The target is a GmrSD restriction endonuclease C-terminal domain-containing protein from Lactobacillales.

Target sequence, possibly a single domain: MTESGVSNSILYVNEFLFSLEKGMDFNLNGNIDIEHIMPQSGLNRENIMSDAGLESQEEFRDYAEKLGNKILLESEINRGIGDAWFRTKRENTITSGHGYIGSKFPIAKSLVNYVNDTWTKTDIEVATEKAAKRIADFIFE

Starting nanobody, numbered sequentially rather than by an antibody scheme: QVQLVESGGGLVQAGGSLRLSCAASGFTSSILVMAWYRQAPGKEREWVAAILVETGSTKYADSVKGRFTISRDNAKNTVYLQMNSLKPEDTAVYYCYVISSTGYWGQGTQVTVSA

Computed backbone of the complex, before any changes:
């Protein structure tokens, strides 16, 4: 299974299925990016790794690419948030387009009210497990 | 370029059947999901049924489960909605929705179910 092609398709399917589960509309308009909730890179990498509870560059790269760390986001919003920390990404502190609070995509909107200010290794693992189960349940229903 | 052509709507008595079709053409990326939504006057659009193209797996809203069947012609990018045991509350404009590199909506086809 190739990660690039299959991974992108799975993200669209995951967002669609999440929308059905939550009773949300799922309207794909405009330019869409894949957002890494825990960013892959940036000036704050060491702080991000520490906040997420990750101990090596290899572990960091592995978790950044897990299914539970990747969501759909409007390209305009993505440009505005960049590699900001999780708390900043959720809030309406970025000019026009806003952070996750401004997104119409179901998963980004759900993260606005996330209980913690951090997005950790454990959060990525749980989100990955939930997404995999959601997809498997649809296939085997 | 990308076109979604819906057909099969009309007027039918309660208990009757209709079959909707949505022919998708002009796509340059793989189609991932084909779905039907509906919108009754004064109500929000609601999801009805979906099919995952790669596996053929289907899912239905509770309100239509057991009465409606979504299917797809593998040789053509055409999705069908067989609607049986129709009720007046099924009256709505039915929209085809196709997920590929982005989402595409059809123009809709009217289904009217009379008592």
């Amino acid at each position: 299974m190739t990660e690039s092609g299959v991974s992108n398709s799975i993200l669209y399917v995951n967002e669609f299925l999440f929308s059905l589960e939550k009773g949300m509309d799922f309207n794909l308009n405009g330019n869409i990016d894949i957002e890494h909730i825990m960013p892959q890179s940036g000036l704050n990498r060491e702080n991000i790794m520490s906040d997420a509870g990750l101990e090596s560059q290899e572990e960091f790269r592995d978790y950044a690419e897990k299914l539970g760390n990747k969501i759909l986001l409007e390209s305009e919003i993505n440009r505005g948030i960049g590699d900001a920390w999780f708390r900043t990404k959720r809030e309406n502190t970025i000019t026009s387009g806003h952070g996750y609070i401004g997104s119409k995509f179901p998963i980004a909107k759900s993260l606005v009210n996330y209980v913690n200010d951090t997005w950790t290794k454990t959060d990525i693992e749980v989100a990955t497990e939930k997404a995999a189960k959601r997809i498997a349940d649809f296939i085997f229903e | 370029q990308v076109q979604l052509v819906e057909s099969g709507g009309g007027l039918v008595q309660a208990g009757g059947s209709l079959r909707l079709s949505c022919a998708a053409s002009g796509f340059t990326s793989s189609i991932l999901v084909m779905a039907w939504y509906r919108q009754a006057p004064g109500k929000e659009r609601e999801w009805v049924a979906a099919i995952l193209v790669e596996t053929g797996s289907t899912k239905y809203a509770d309100s239509v489960k057991g009465r409606f069947t979504i299917s797809r012609d593998n040789a053509k990018n055409t999705v069908y909605l067989q609607m049986n045991s129709l009720k007046p509350e099924d009256t709505a404009v039915y929209y085809c929705y196709v997920i590929s590199s982005t989402g595409y909506w059809g123009q809709g086809t009217q289904v009217t179910v009379s008592a």

All structures and binding outcomes here are computational predictions, not assay results.

## Design 1: L32F

The binder's Leu32, in CDR1, rests against the target's Ser9 and Tyr12. Does L32F leave predicted affinity intact?

No, predicted affinity drops. No reliable pose emerges, but a rigid ring may be too bulky beside this target helix. The starting nanobody remains the working design.

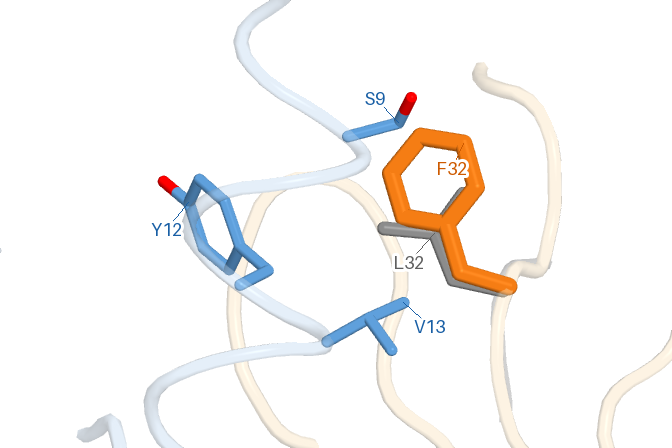
L32F near the target's Ser9, Tyr12 and Val13, with the old side chain gray, the new one orange and target residues blue. Only one of the repeated predictions is pictured each time, with dashes for its possible hydrogen bonds; the description keeps to bonds found in a majority of the models.

## Design 2: S57Y

In CDR2, the binder's Ser57 touches the target's Ile139 and hydrogen-bonds to its backbone. Is S57Y a predicted gain or loss for binding?

Seemingly a large loss, with no dependable pose. Tyrosine's hydroxyl probably sits too far out to replace serine's.

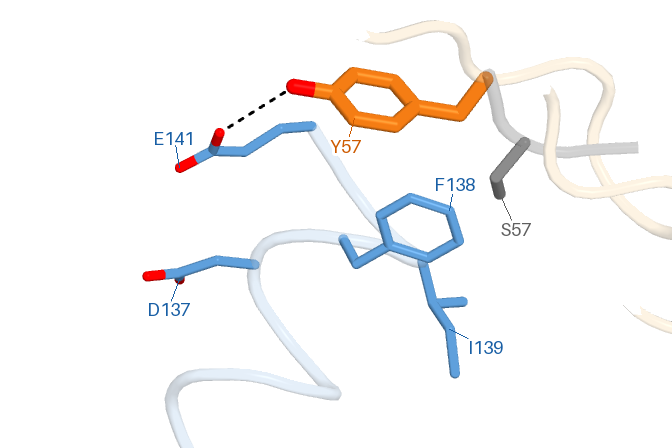
S57Y beside the target's Phe138, Ile139 and Glu141.

## Design 3: I99Q

The binder's Ile99, in CDR3, nestles among the target's Tyr12, Phe16, Phe26 and Leu28. How is predicted binding affected by I99Q?

Very negatively. The binder cannot be placed with confidence; a polar amide is likely a poor match for this hydrophobic patch.

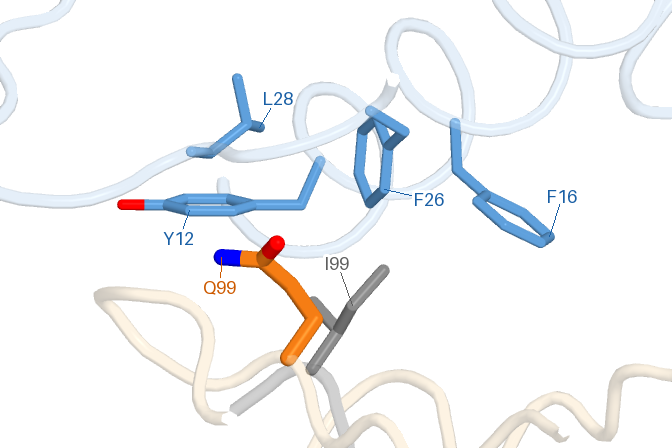
I99Q among the target's Tyr12, Phe16, Phe26 and Leu28.

## Design 4: Y97M+S101H

In the binder's CDR3, Tyr97 hydrogen-bonds to the backbone of the target's Phe26 and Leu28, while Ser101's backbone bonds to the target's Tyr12. Would you keep Y97M+S101H or drop it?

Keep it; predicted binding improves, and this becomes the working design. Met97 packs against the target's Phe16, Phe26 and Leu28, while His101 only grazes Asn8, Ser9 and Tyr12. The binder's Ala35 and Tyr37 also reach the target's Phe16. Better hydrophobic packing may outweigh the lost hydrogen bonds, though neither mutation can be credited alone.

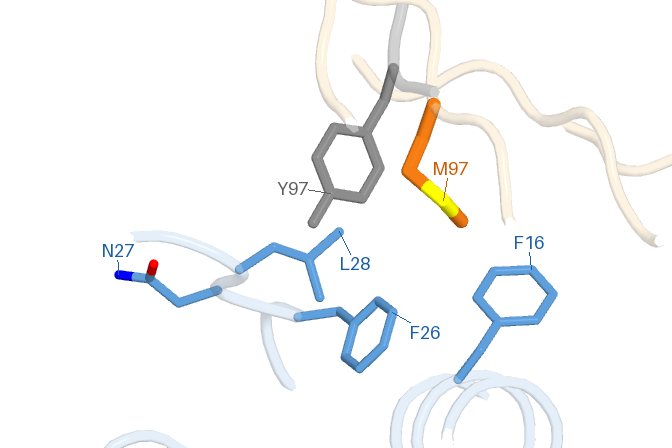
Y97M with the target's Phe16, Phe26 and Leu28.

## Design 5: K59G

The binder's Lys59, in CDR2, lies against the target's Phe138 and forms a salt bridge with Glu141. Does predicted affinity survive K59G?

No, it falls steeply, and the pose is uncertain. Glycine offers neither the charge nor the hydrocarbon stem, and may also loosen the backbone.

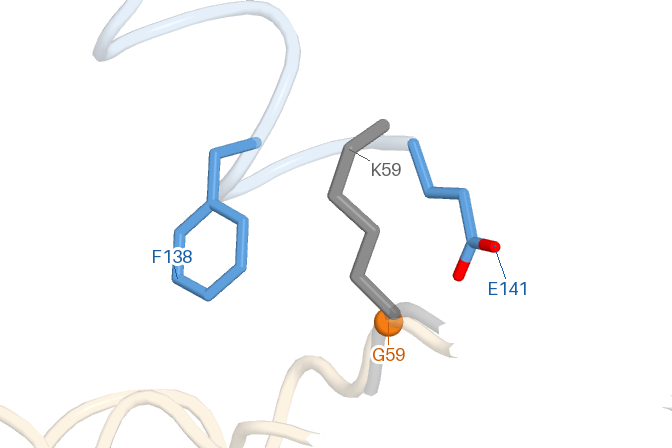
K59G near the target's Phe138 and Glu141.

## Design 6: L52M+I99T

The binder's Leu52, in CDR2, contacts the target's Phe138 and Ile139, and its Ile99 now meets Tyr12, Val13 and Phe16. Would you expect a gain or a loss from L52M+I99T?

The prediction is a loss. Met52 touches the target's Val13 and Phe138, while Thr99 touches Tyr12 and Phe26 but leaves Phe16. A smaller, more polar residue 99 is a plausible cause, but methionine may contribute.

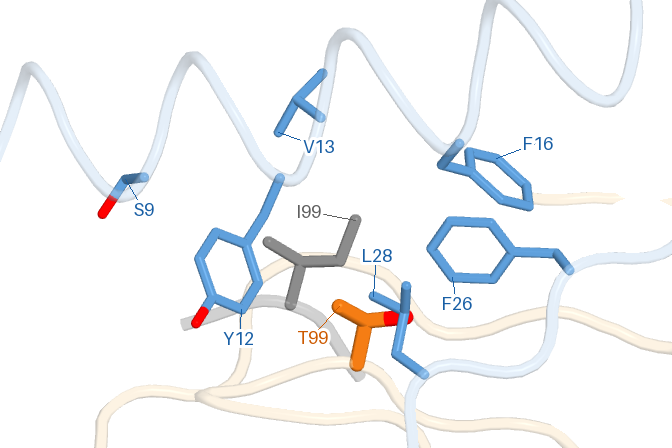
I99T with the target's Tyr12, Val13, Phe16 and Phe26.

## Design 7: T102V

The binder's Thr102, in CDR3, leans on the target's Tyr12. What does T102V do to predicted binding?

Very little. The similarly shaped valine makes the same contact, suggesting that the hydroxyl is dispensable. The working design keeps threonine.

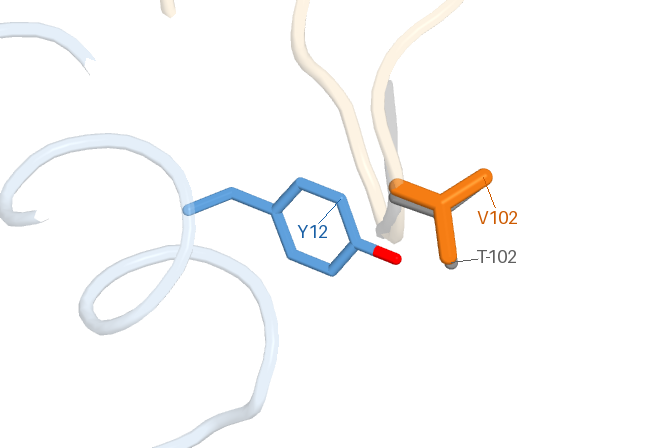
T102V against the target's Tyr12.

## Design 8: S57F

The binder's Ser57 still hydrogen-bonds to the backbone of the target's Ile139. Would you keep S57F or drop it?

Drop it; predicted binding suffers badly. Phe57 packs on the target's Ile139 but cannot supply the hydrogen bond, and the binder's Val33 loses the target's Phe138. As with tyrosine, a ring seems a poor substitute for a short polar side chain.

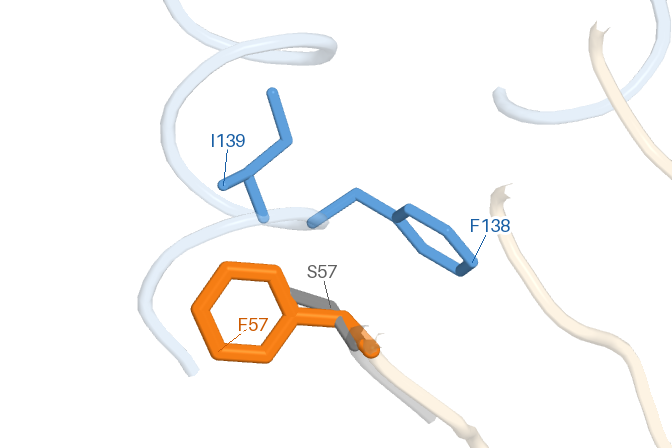
S57F beside the target's Phe138 and Ile139.

## Design 9: G103W

The binder's Gly103, in CDR3, just brushes the target's Tyr12 and Leu28. Does G103W preserve predicted affinity?

No, it drops sharply. Trp103 packs against the target's Tyr12, Phe26, Leu28, Leu72 and Phe105 and bonds to Leu28's backbone. Yet the binder's Val33, Arg45 and Met97 lose packing on the target's Phe138, Asp25 and Leu28, respectively. Accommodating tryptophan may disturb the wider fit.

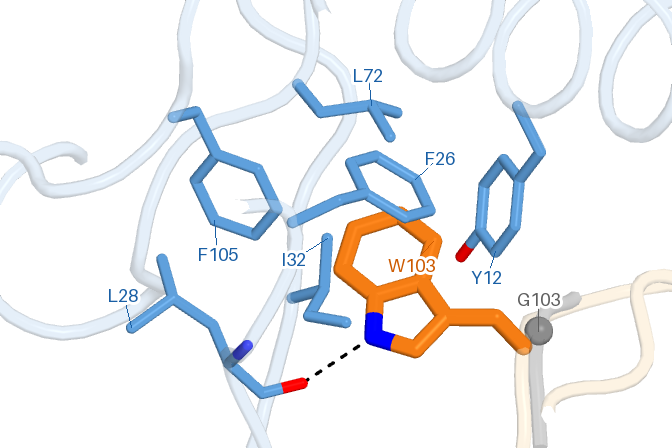
G103W among the target's Tyr12, Phe26, Leu28, Leu72 and Phe105.

## Design 10: L32V

The binder's Leu32 now sits against the target's Ser9 and Val13. In your view, is L32V a gain or a loss?

A predicted gain, making this the working design. Val32 only skims those residues, while the binder's framework Trp105 gains packing and a backbone hydrogen bond with the target's Phe26. A smaller residue 32 may let the binder settle better, consistent with the phenylalanine result.

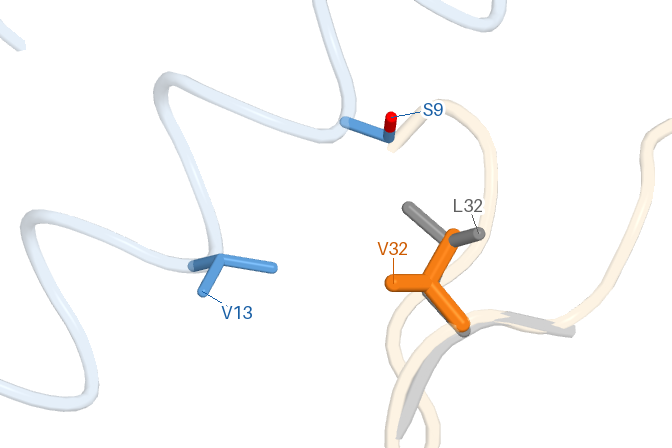
L32V near the target's Ser9 and Val13.

## Design 11: V32L+S57L

The binder's Val32 lightly touches the target's Ser9 and Val13, and its Ser57 bonds to Ile139's backbone. How does predicted binding respond to V32L+S57L?

It weakens greatly. Leu32 makes only glancing contact, and Leu57 trades the hydrogen bond for packing on the target's charged Glu141. Reversing L32V probably costs something, and losing serine likely adds to it.

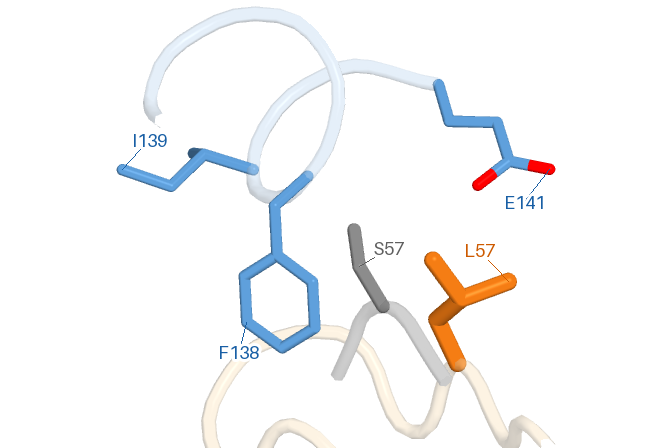
S57L near the target's Phe138, Ile139 and Glu141.

## Design 12: V32L+T102I

The binder's Val32 skims the target's Ser9 and Val13, and its Thr102 rests on Tyr12. Would you carry V32L+T102I forward?

No; predicted binding suffers. Leu32 presses on the target's Ser9 and Val13, and Ile102 keeps the Tyr12 contact, but the binder's Trp105 loses its bond to the target's Phe26. That bond arrived with L32V, so leucine is the likelier cause, though isoleucine is untested alone.

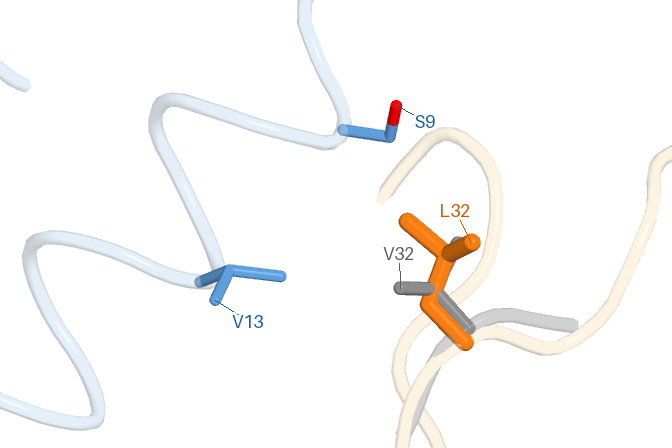
V32L against the target's Ser9 and Val13.

## Design 13: L52I

The binder's Leu52 packs against the target's Phe138 and Ile139. Does L52I leave predicted affinity unchanged?

No, it actually increases, and this becomes the working design. Ile52 keeps the same partners, and the binder's Ser57 gains a hydrogen bond to the backbone of the target's Phe138. Branching nearer the backbone may seat CDR2 better.

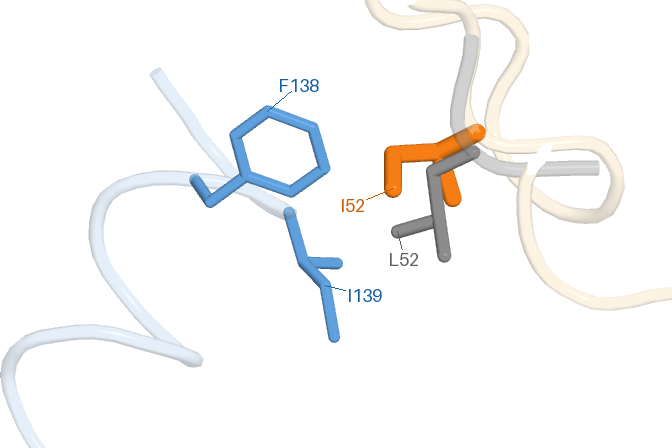
L52I against the target's Phe138 and Ile139.

## Design 14: Y104N

The binder's Tyr104, in CDR3, makes only slight contact with the target's Leu28. Is Y104N a predicted gain or loss?

Seemingly a loss. Asn104 has no lasting target contact. Although new contacts form elsewhere, the binder's Met97 leaves the target's Phe16, and its Ser57 loses the bond to Phe138. Tyrosine may support the loop's shape, but its own contacts do not explain the result.

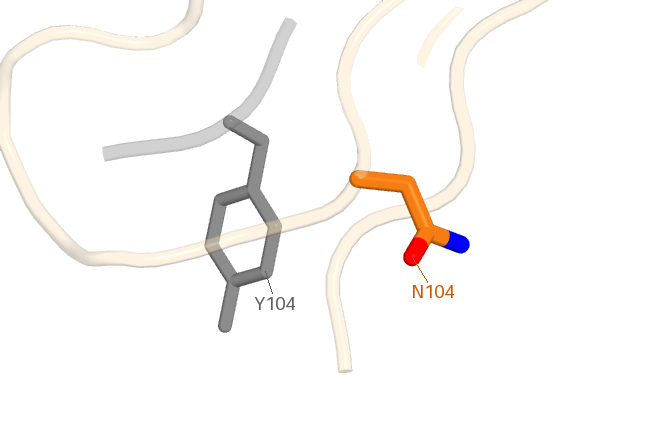
Y104N, with the old binder overlaid on the new pose and no target residue close enough to draw.

## Design 15: T55D

In CDR2, the binder's Thr55 hydrogen-bonds to the backbone of the target's Ile139. How is predicted binding affected by T55D?

It falls heavily, with no trustworthy pose. Aspartate normally cannot donate a side-chain hydrogen bond, and the target's nearby Asp137 and Glu141 may repel it.

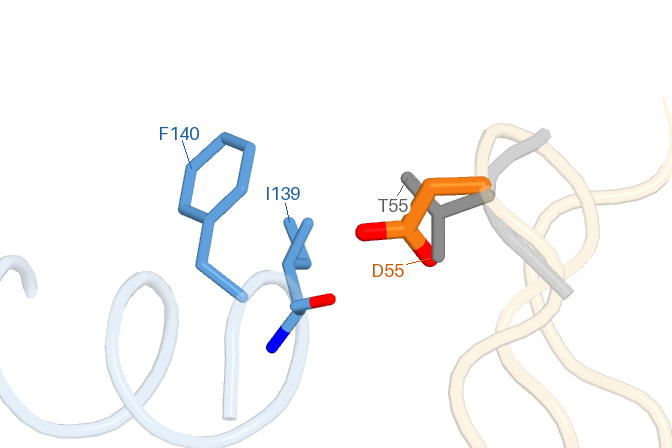
T55D overlaid on the earlier design's pose, near the target's Ile139 and Phe140.

## Design 16: I52V+G103Y

The binder's Ile52 packs on the target's Phe138 and Ile139, while its Gly103 brushes Tyr12 and Leu28. Would you keep I52V+G103Y or drop it?

Either way; predicted binding hardly shifts, and the working design stands. Val52 keeps the same partners. Tyr103 packs on the target's Tyr12, Phe26 and Leu72 and bonds to Tyr12's backbone, but the binder's Met97 and Ile99 lose the target's Phe26. Gains and losses may cancel, with neither mutation's share known.

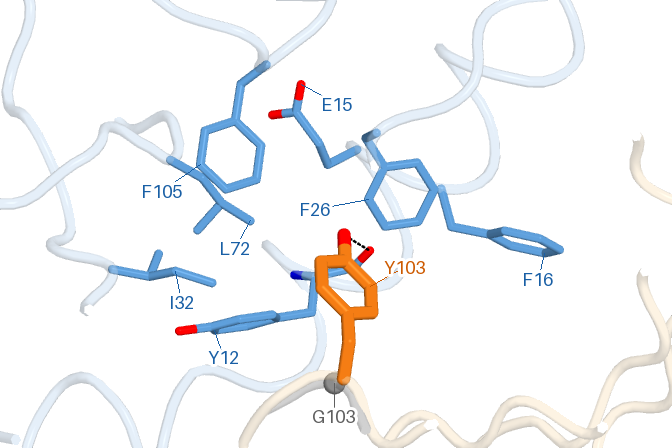
G103Y among the target's Tyr12, Phe26 and Leu72.

## Design 17: A35W

The binder's Ala35, in CDR1, just reaches the target's Phe16. Does predicted affinity hold up under A35W?

No, it drops severely, and no convincing pose is found. Neighboring binder residues already surround the target's Phe16, probably leaving no room for tryptophan.

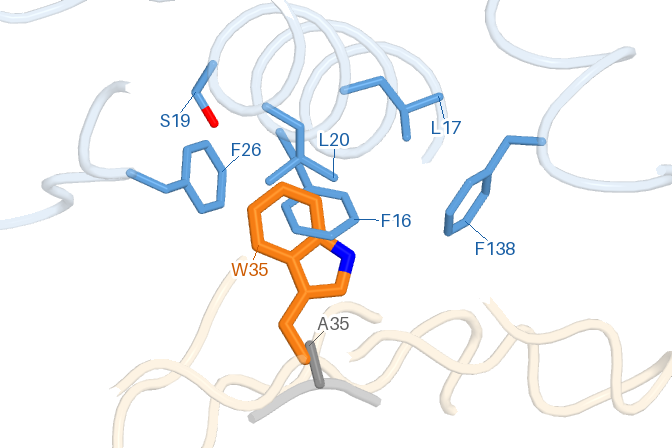
A35W overlaid on the earlier design's pose, near the target's Phe16, Leu20 and Phe26.

## Design 18: I99F

The binder's Ile99 fits among the target's Tyr12, Val13, Phe16 and Phe26. Would you call I99F a gain or a loss?

A large predicted loss, without a reliable pose. Taken with glutamine and threonine, this suggests that the site needs isoleucine's shape as well as its hydrophobicity.

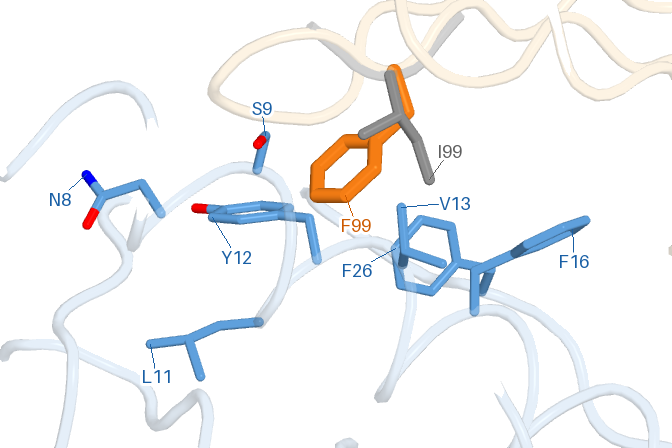
I99F overlaid on the earlier design's pose, near the target's Tyr12, Val13, Phe16 and Phe26.

## What the target favors

The best design is Design 13, carrying L32V+L52I+Y97M+S101H. It has a confidently modelled interface and is predicted to bind far better than the starting nanobody.

Final sequence: QVQLVESGGGLVQAGGSLRLSCAASGFTSSIVVMAWYRQAPGKEREWVAAIIVETGSTKYADSVKGRFTISRDNAKNTVYLQMNSLKPEDTAVYYCMVISHTGYWGQGTQVTVSA

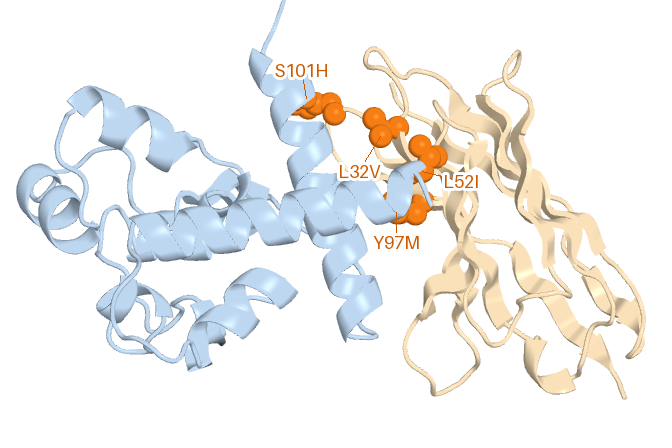
The final complex, with the target pale blue, the binder pale orange and the mutated side chains as orange spheres.

The predictions favor close hydrophobic packing around the target's Tyr12, Val13, Phe16 and Phe26. The binder supplies this with Ile99 and flexible Met97, while Val33, Tyr37, Trp47 and Ala50 also enclose the target's Phe16. At the edges, the binder's Trp105 bonds to the backbone of the target's Phe26, its Arg45 pairs with Asp25, and its His101 bonds to Asn8.

Around the target's Phe138 and Ile139, the predictions favor a binder with branched, hydrophobic Ile52, the long side chain of Lys59, and short hydroxyl-bearing Thr55 and Ser57 to bond with the target's backbone.

Elsewhere on the binder, they favor small residues at 32 and 35 and tyrosine at 104, and accept threonine or valine at 102. They disfavor polar or aromatic replacements at 99, bulky residues at 57, aspartate at 55, glycine at 59 and tryptophan at 35 or 103. Added bulk is best judged by what it does to the whole interface, since new local contacts can come at the cost of existing ones.